# Fitting an antibody to an ArsR-type helix-turn-helix protein

An arginine stands out from a helix of our target, an HTH arsR-type domain-containing protein from Micrococcales. It offers a charged tip to pair with and a long stem to pack against, and the starting antibody Fv sits over it.

The target sequence, possibly a single domain: MVFGANPLRGAIIRLLALNPEGMTSGAIQRELNTTYQTVFRHLQEMESTGIVTSDAGEKRQGQRVIYVLDSSALRAALHGYEAYLLGG

The starting antibody: VH: QVQLQQSGPEVVKPGASVKMSCKASGYTFTRYFIHWVRQKPGQGLDWIGYIWPRNGYTDYDEKFKGKATLTSDTSTSTAYMELSSLRSEDTAVYYCARDISPDPDSIFIAYWGQGTLVTVSS VL: DIVMTQSPDSLAVSLGERVTMNCKSSQSLYVAILQKNYLAWYQQKPGQSPKLLIYWASTRASGVPDRFSGSGSGTDFTLTISSVQAEDVAVYYCQQLRSLYTFGGGTKLEIK

Co-folded model of the target and the binder:
Amino acid sequence: MVFGANPLRGAIIRLLALNPEGMTSGAIQRELNTTYQTVFRHLQEMESTGIVTSDAGEKRQGQRVIYVLDSSALRAALHGYEAYLLGG
Amino acid sequence: QVQLQQSGPEVVKPGASVKMSCKASGYTFTRYFIHWVRQKPGQGLDWIGYIWPRNGYTDYDEKFKGKATLTSDTSTSTAYMELSSLRSEDTAVYYCARDISPDPDSIFIAYWGQGTLVTVSS
Amino acid sequence: DIVMTQSPDSLAVSLGERVTMNCKSSQSLYVAILQKNYLAWYQQKPGQSPKLLIYWASTRASGVPDRFSGSGSGTDFTLTISSVQAEDVAVYYCQQLRSLYTFGGGTKLEIK
Repeated sequence: MVFGANPLRGAIIRLLALNPEGMTSGAIQRELNTTYQTVFRHLQEMESTGIVTSDAGEKRQGQRVIYVLDSSALRAALHGYEAYLLGG
Repeated sequence: QVQLQQSGPEVVKPGASVKMSCKASGYTFTRYFIHWVRQKPGQGLDWIGYIWPRNGYTDYDEKFKGKATLTSDTSTSTAYMELSSLRSEDTAVYYCARDISPDPDSIFIAYWGQGTLVTVSS
Repeated sequence: DIVMTQSPDSLAVSLGERVTMNCKSSQSLYVAILQKNYLAWYQQKPGQSPKLLIYWASTRASGVPDRFSGSGSGTDFTLTISSVQAEDVAVYYCQQLRSLYTFGGGTKLEIK
């Protein structure tokens, strides 16, 4: 949290890292004991940046969606952010 | 400035449907949820549901499922609510409103339209 | 379902008085991982749309005067107006946001 990182987003990423087969948003919400709508919003933002992928694409109504962390994408984003912070 | 301009008042008969609009300006429409809230005459506020214009995702309070249908048109930055099978107890002011910020944790409602009065009378 | 109960239903006070009003939820609104409460307060003046006053239980929204403050955690919350002004005549609503959205029944504030 040194960078002012969001604690819920970090927890979601950590859960997905510990569960490489993926998780549903409901499973994440229950594990973290938090609001369903905030977990969903975090997942949608991470999917839009490629940090997370899902098995349903863009159509979500009535589906059980599995979210998977792309650890390579995460590492690339963190490396890029480090470079930006250091003047690169 | 963030603005939500709602369509004008409607007078309809029982059994009819009405579709009202909420035109957004002053911000990136697809980045924020749009909520809908009912206020019956002399009464409090009832949350109806929300839509995320980016992908059309909706969620509703249980008592409005099957009654309200939320849609949006990103090309015109306009959200819509359709109310079906109207009855006299549906007479109310209906508000649209936007989240305070795009922060996923900050799901609070901050920017309100002026309301649309729907009157259902025989 | 989370039930929100506000008290009192109405009150009338003199200008300059300190006012408190209460909001109770049937379930905790505290989210431990965020260390925050999903509670908001709204002001609705006669003939106007609601206006956000307080979010995260105690954070004033932009443009809200310092005389408004929110406090509490878990299931019990308070809105305080330290010195009531004439323009504060309104109905005040609390709202839970932990499980979808539910408004309280409101507290009507009048000036004598």

Every structure and binding effect here comes from prediction, not measurement. H: and L: mark the antibody's heavy and light chains, numbered sequentially rather than by an antibody scheme; unprefixed residues belong to the target. Each design is built on the baseline, the best design so far, and its mutations are kept only if it becomes the new baseline.

## Around Arg41 and His42

Design 1 changes H:Asp99 to His and H:Pro104 to Val, and its predicted binding is far worse than the baseline's. In the starting CDR-H3 loop, the aspartate forms a salt bridge with Arg41, while the proline rests against Arg41, His42 and Glu45. The mutant has no reliable pose. Losing the charge or the proline's rigidity could each be responsible.

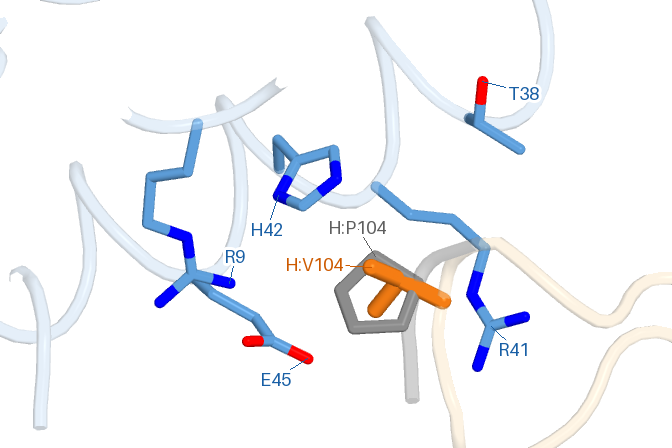
H:Pro104 to Val near Arg41, His42 and Glu45, with the old side chain gray, the new one orange and target residues blue. Throughout, dashed lines are the polar contacts of just the one model drawn; the text counts only contacts that most of the models share.

Design 2 tests H:Arg31 to Ile, H:Asp105 to Asn and L:Val31 to Thr. This antibody is predicted to bind far more weakly. In the baseline, H:Arg31 in CDR-H1 grazes Arg41, H:Asp105 in CDR-H3 hydrogen-bonds to Asn6 and His42, and L:Val31 in CDR-L1 leans on Thr34. Two of the swaps preserve shape, hinting that charge or polarity matters, but no dependable pose emerges to explain the loss.

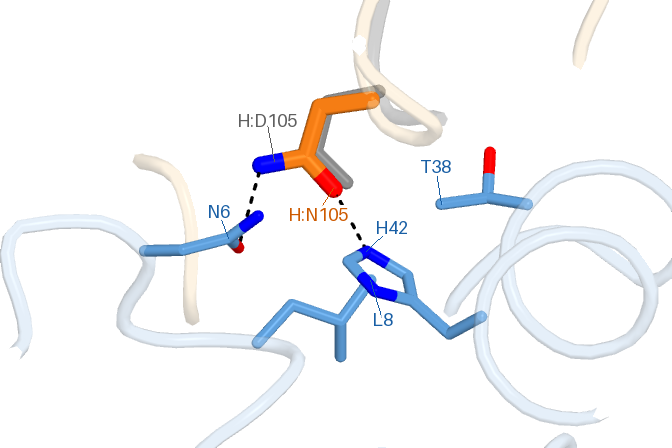
H:Asp105 to Asn, beside Asn6, Leu8, Thr38 and His42.

## The aromatic rings facing Phe40

Design 3 takes H:Phe33 to Tyr and H:Tyr57 to Trp, and in the model it seems to bind about as strongly as the baseline. In CDR-H1, H:Tyr33 lies against Arg41 as the phenylalanine does. In CDR-H2, H:Trp57 still covers Phe40 but gives up the tyrosine's hydrogen bond to Tyr36.

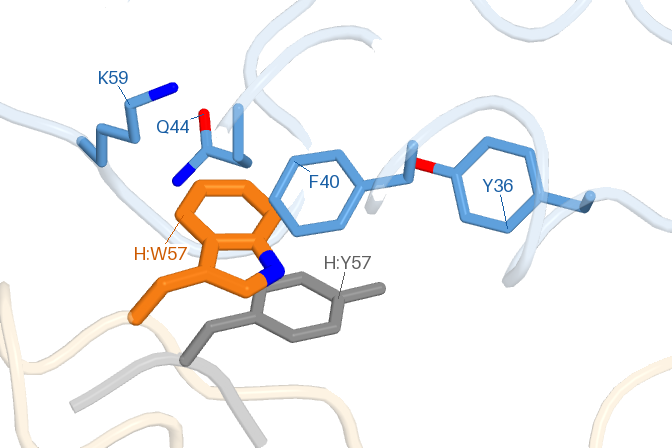
H:Tyr57 to Trp, near Tyr36, Phe40 and Gln44.

Design 4 is H:Phe33 to Tyr alone: probably tighter than the baseline, according to the prediction. The added hydroxyl allows a hydrogen bond to the Gln37 backbone, and the side chain now meets Gln37 and Phe40 as well as Arg41. This becomes the baseline, and it suggests that H:Trp57 cancels the benefit in design 3.

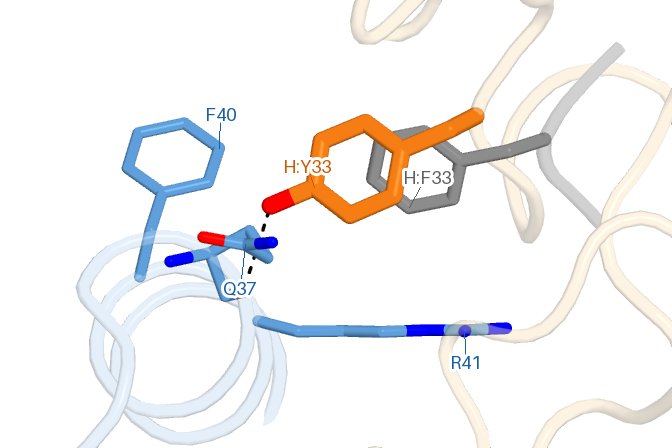
H:Phe33 to Tyr, with Gln37, Phe40 and Arg41.

## Along the stretch from Asn33 to Arg41

In design 5, mutating H:Ser106 to Tyr and L:Arg98 to Ser weakens predicted binding. H:Ser106 in CDR-H3 only brushes Arg41, and the tyrosine bonds to it through its backbone. Meanwhile, L:Arg98 in CDR-L3 hydrogen-bonds to Asn33 and the Thr34 backbone, whereas serine merely skims Thr35, Tyr36 and Gln37. Serine may be too short to hold this target loop.

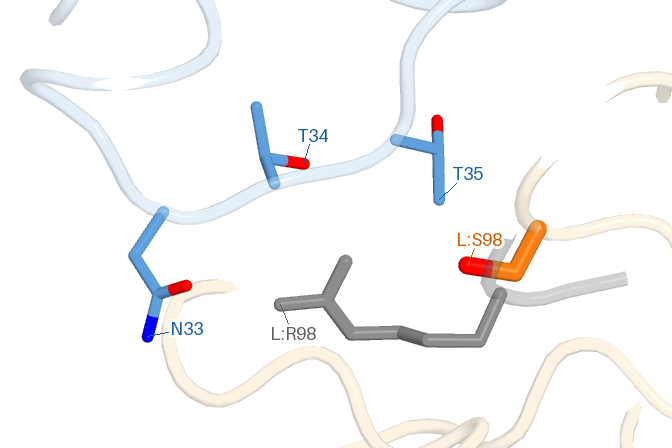
L:Arg98 to Ser, facing Asn33, Thr34 and Thr35.

After H:Ser106 to Phe and L:Tyr38 to Trp in design 6, computed affinity decreases. The phenylalanine hardly reaches Arg41, much like the serine. In CDR-L1, the tryptophan keeps the Thr35 contact and adds Thr38, but H:Tyr33 lets go of Gln37 and H:Arg31 loses a backbone hydrogen bond to Arg41. The extra bulk may shift how the antibody sits.

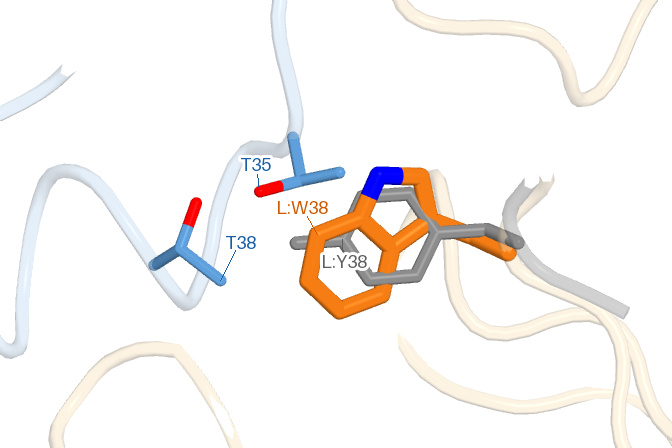
L:Tyr38 to Trp, next to Thr35 and Thr38.

Design 7 changes H:Asp99 to Glu and H:Ile107 to Tyr, both in CDR-H3, and its predicted binding is better than the baseline's. Glutamate preserves the salt bridge to Arg41. Where isoleucine touches Gln37 and Thr38, tyrosine lies against Gln37 and Arg41 and hydrogen-bonds to Thr35. A ring with a polar tip plausibly suits this polar surface, though neither mutation is isolated. H:Tyr50 gains a hydrogen bond to Gln37 as H:Tyr33 loses its own, and L:Leu34 reaches Leu8. Both mutations join the baseline.

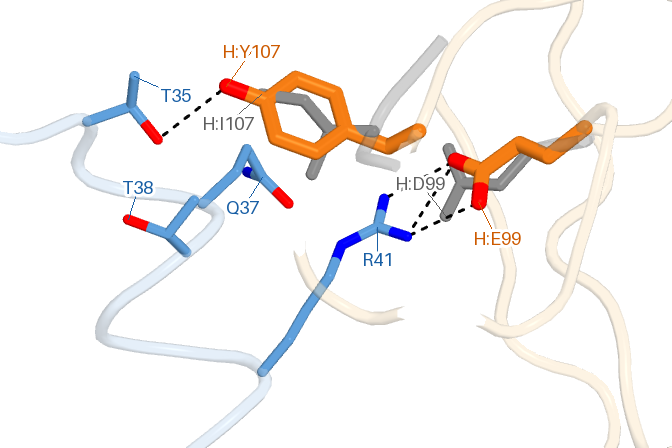
H:Ile107 to Tyr and H:Asp99 to Glu, with Thr35, Gln37, Thr38 and Arg41.

## The CDR-H2 edge

Design 8 tests H:Tyr57 to Ser and L:Leu97 to Val. This antibody is expected to bind more weakly. The tyrosine packs against Phe40 and Arg60, while serine only grazes Phe40 and Gln44. In CDR-L3, valine loses the leucine's faint touch on Thr35, and neighboring L:Arg98 drops a hydrogen bond to Asn33. Either site could contribute.

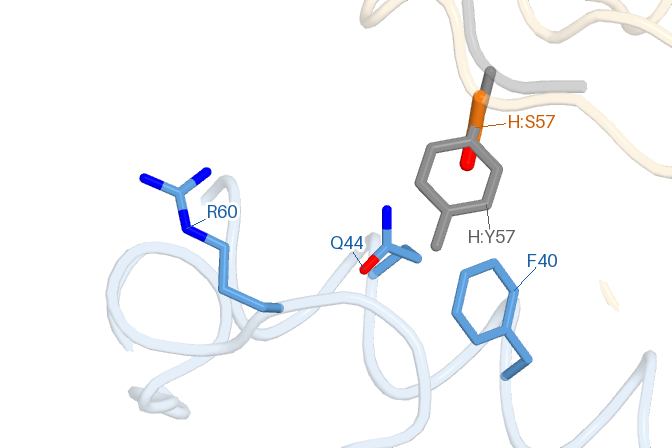
H:Tyr57 to Ser, near Phe40, Gln44 and Arg60.

Design 9, H:Tyr57 to Val, appears in the model to bind about as strongly as the baseline. Valine loses Arg60 but still rests on Phe40, so a modest hydrophobic side chain seems sufficient here. The baseline keeps its tyrosine.

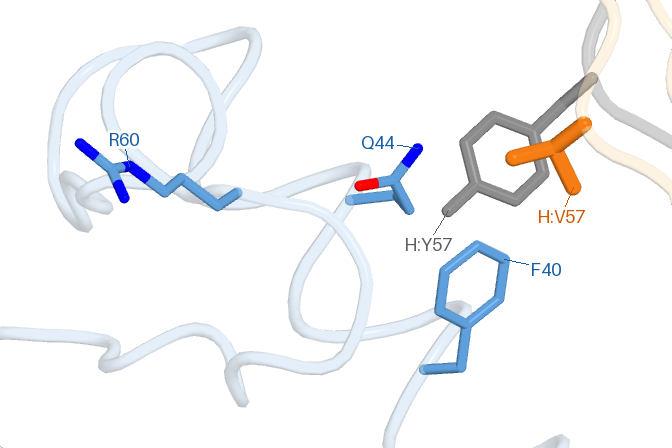
H:Tyr57 to Val, near Phe40, Gln44 and Arg60.

## The light chain and the surroundings of Gln37

Design 10 combines H:Tyr107 to Asp, L:Ile33 to Phe and L:Arg98 to Thr: probably far looser, by the prediction. The aspartate bonds to Gln37 and stays against Arg41, but the hydrogen bond to Thr35 disappears, and H:Tyr50 leaves Gln37. Threonine trades the arginine's bonds to Asn33 for contact with Thr35. In CDR-L1, phenylalanine extends the isoleucine's Leu8 contact to Pro7 and Ala11, while L:Leu34 loses Leu8. The new contacts apparently cannot make up for those lost.

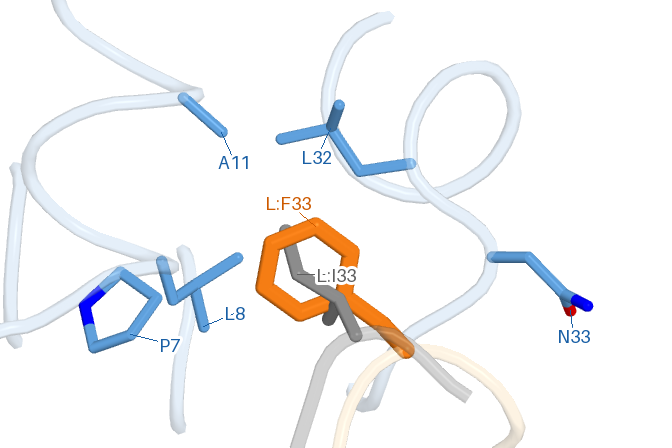
L:Ile33 to Phe, beside Pro7, Leu8 and Ala11.

In design 11, mutating H:Arg31 to Ser, L:Arg98 to Trp and L:Tyr101 to His leaves predicted binding essentially unchanged. Neither H:Arg31 nor its replacement holds the target steadily. Tryptophan gives up the Asn33 hydrogen bonds to lie across Thr34 and Thr35. Also in CDR-L3, histidine bonds to Gln37, which the tyrosine only brushes. Gains and losses may balance, and the baseline stands.

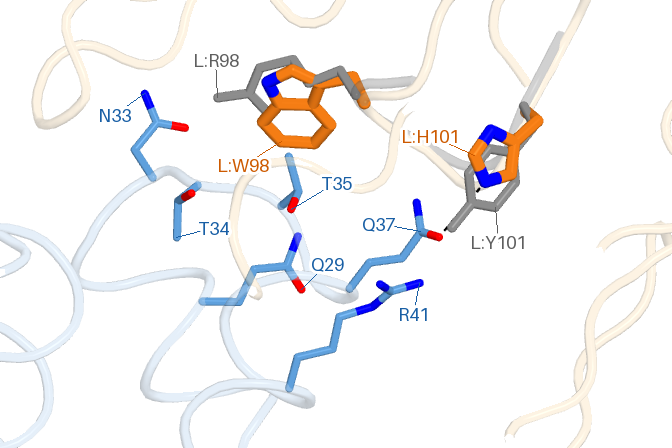
L:Arg98 to Trp and L:Tyr101 to His, with Asn33, Thr34, Thr35 and Gln37.

Following H:Asp59 to Thr and L:Arg98 to Tyr in design 12, modelled affinity falls. In CDR-H2, threonine loses the aspartate's marginal contact with Gln37. Tyrosine forfeits the Asn33 bonds and settles on Thr35, without the Thr34 contact that tryptophan makes. That smaller footprint might matter, though the accompanying mutations blur the comparison.

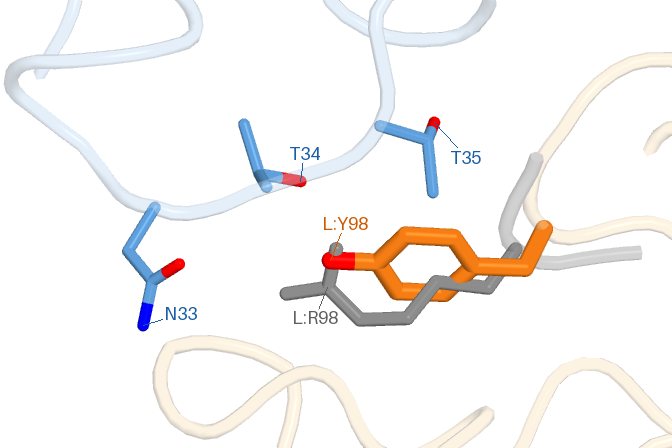
L:Arg98 to Tyr, facing Asn33, Thr34 and Thr35.

Design 13 changes L:Val31 to Ser and L:Tyr38 to Thr, and against the baseline its predicted binding is far worse. The original CDR-L1 residues cover Thr34 and Thr35, respectively. The mutant cannot be placed with confidence, but both replacements are smaller and may leave those threonines poorly supported.

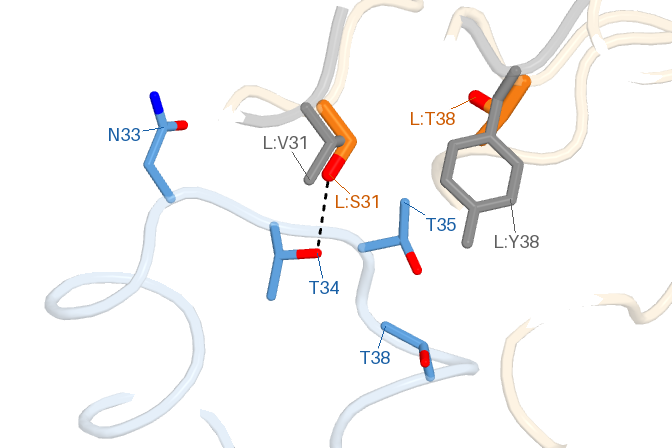
L:Val31 to Ser and L:Tyr38 to Thr, near Thr34, Thr35 and Thr38.

Design 14 tests H:Tyr50 to Phe and L:Tyr101 to Trp. This antibody is predicted to bind about as strongly as the baseline, which stays in place. In CDR-H2, phenylalanine remains against Gln37 but lacks the tyrosine's hydrogen bond, while the tryptophan turns a glancing Gln37 contact into a firm one. Either that bond is worth little, or new contacts compensate, including hydrogen bonds from CDR-H3 to Thr38.

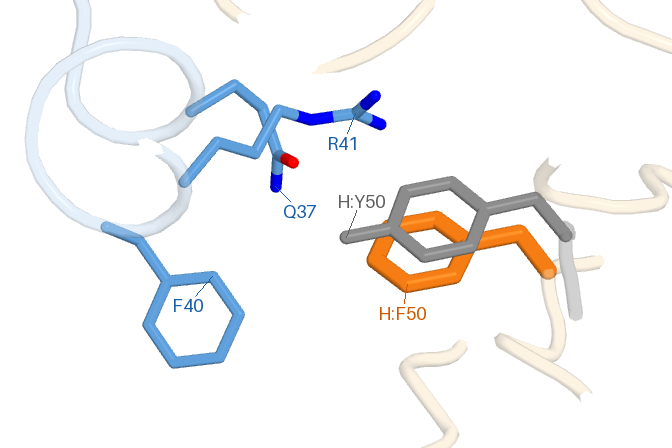
H:Tyr50 to Phe, with Gln37, Phe40 and Arg41.

## Asn6, Leu8 and the rim of the site

Design 15 takes H:Asp105 to Tyr, L:Val31 to Ser and L:Tyr38 to Gln, and in the model it seems to bind far less strongly. The mutations replace both the acid that bonds to Asn6 and His42 and the side chains covering Thr34 and Thr35. Without a trustworthy pose, the blame cannot be divided.

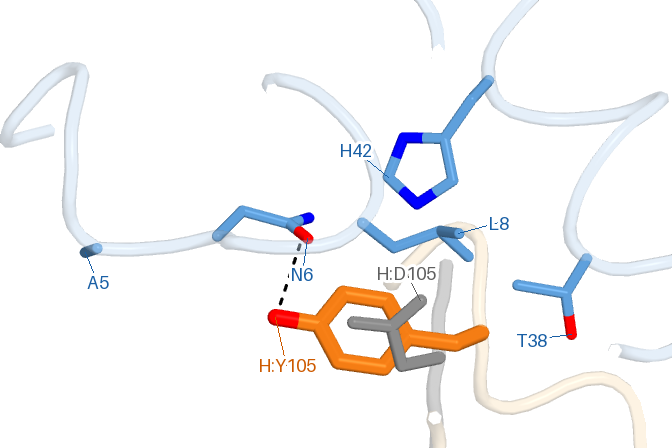
H:Asp105 to Tyr, beside Asn6, Leu8, Thr38 and His42.

Design 16 combines H:Trp52 to Tyr, H:Ser106 to Glu and L:Arg98 to Trp: probably tighter, the prediction says. In CDR-H2, H:Tyr52 loses the tryptophan's contact with Gln44, and H:Glu106, like the serine, has no steady partner. L:Trp98 again exchanges the Asn33 bonds for packing on Thr34 and Thr35. Since design 11 makes that exchange with no net gain, the contacts do not explain the improvement. All three mutations enter the baseline.

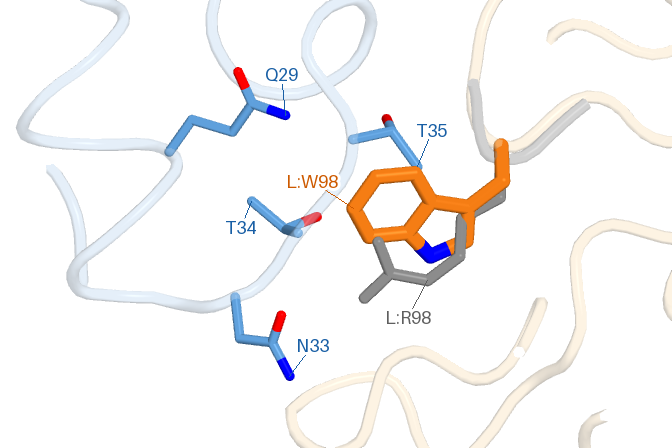
L:Arg98 to Trp, with Gln29, Asn33, Thr34 and Thr35.

In design 17, mutating H:Asp105 to Gln and L:Trp98 to Ser greatly weakens predicted binding. Glutamine keeps the hydrogen bonds to Asn6 and His42 and even adds packing on Leu8, Thr38 and His42, but it carries no charge. Serine replaces the tryptophan's broad contact with a slight touch on Thr35, and CDR-L1 loses contacts with Pro7 and Leu8. The missing charge, the thinner light-chain packing or both could account for the drop.

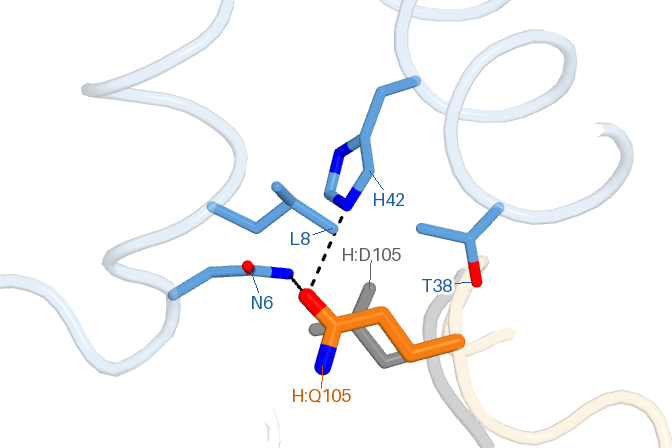
H:Asp105 to Gln, beside Asn6, Leu8, Thr38 and His42.

With L:Leu34 to Arg in design 18, computed affinity decreases relative to the baseline. This CDR-L1 leucine nestles against Leu8, whereas arginine only skims Asn6 and Pro7, and neighboring L:Ile33 slips off Pro7. A charged side chain is probably a poor match for this hydrophobic patch.

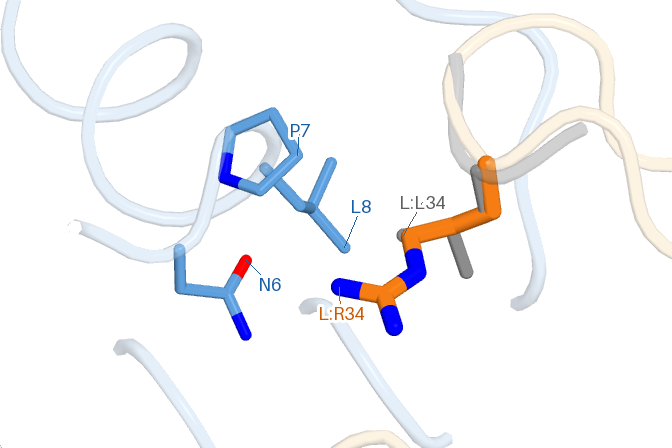
L:Leu34 to Arg, near Asn6, Pro7 and Leu8.

## The whole interface

The best design overall is design 16, which has a confidently modelled interface and is predicted to bind far better than the start. It carries H:Phe33 to Tyr, H:Trp52 to Tyr, H:Asp99 to Glu, H:Ser106 to Glu, H:Ile107 to Tyr and L:Arg98 to Trp.

Its sequence: VH: QVQLQQSGPEVVKPGASVKMSCKASGYTFTRYYIHWVRQKPGQGLDWIGYIYPRNGYTDYDEKFKGKATLTSDTSTSTAYMELSSLRSEDTAVYYCAREISPDPDEYFIAYWGQGTLVTVSS VL: DIVMTQSPDSLAVSLGERVTMNCKSSQSLYVAILQKNYLAWYQQKPGQSPKLLIYWASTRASGVPDRFSGSGSGTDFTLTISSVQAEDVAVYYCQQLWSLYTFGGGTKLEIK

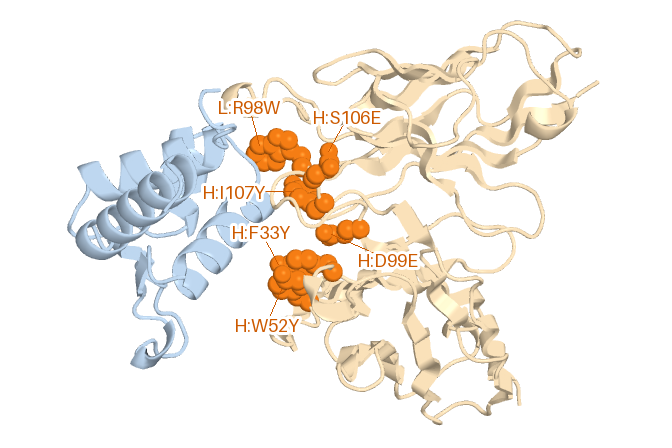
The final complex, with the target pale blue, the antibody pale orange and side chains that differ from the start as orange spheres.

The predictions favor a binder that surrounds Arg41, with an acid at H:99 for its charge and H:Tyr33, H:Pro104 and H:Tyr107 packed against it. H:Tyr107 also offers a hydroxyl to Thr35, although only H:Tyr33 shows its benefit as a lone mutation. Aspartate is the safest choice at H:105, facing Asn6 and His42: every design replacing it fares far worse in the models, though always with other mutations alongside.

Around that core, the predictions favor nonpolar packing: L:Val31, L:Tyr38 and L:Trp98 over Thr34 and Thr35, L:Ile33 and L:Leu34 on the Pro7 and Leu8 patch, and tyrosine or valine at H:57 against Phe40. Arginine also serves at L:98, by bonding to Asn33. They argue against arginine at L:34 and, less directly, against removing the CDR-H3 acids at H:99 and H:105 or putting small polar residues at H:57, H:107, L:31, L:38 or L:98.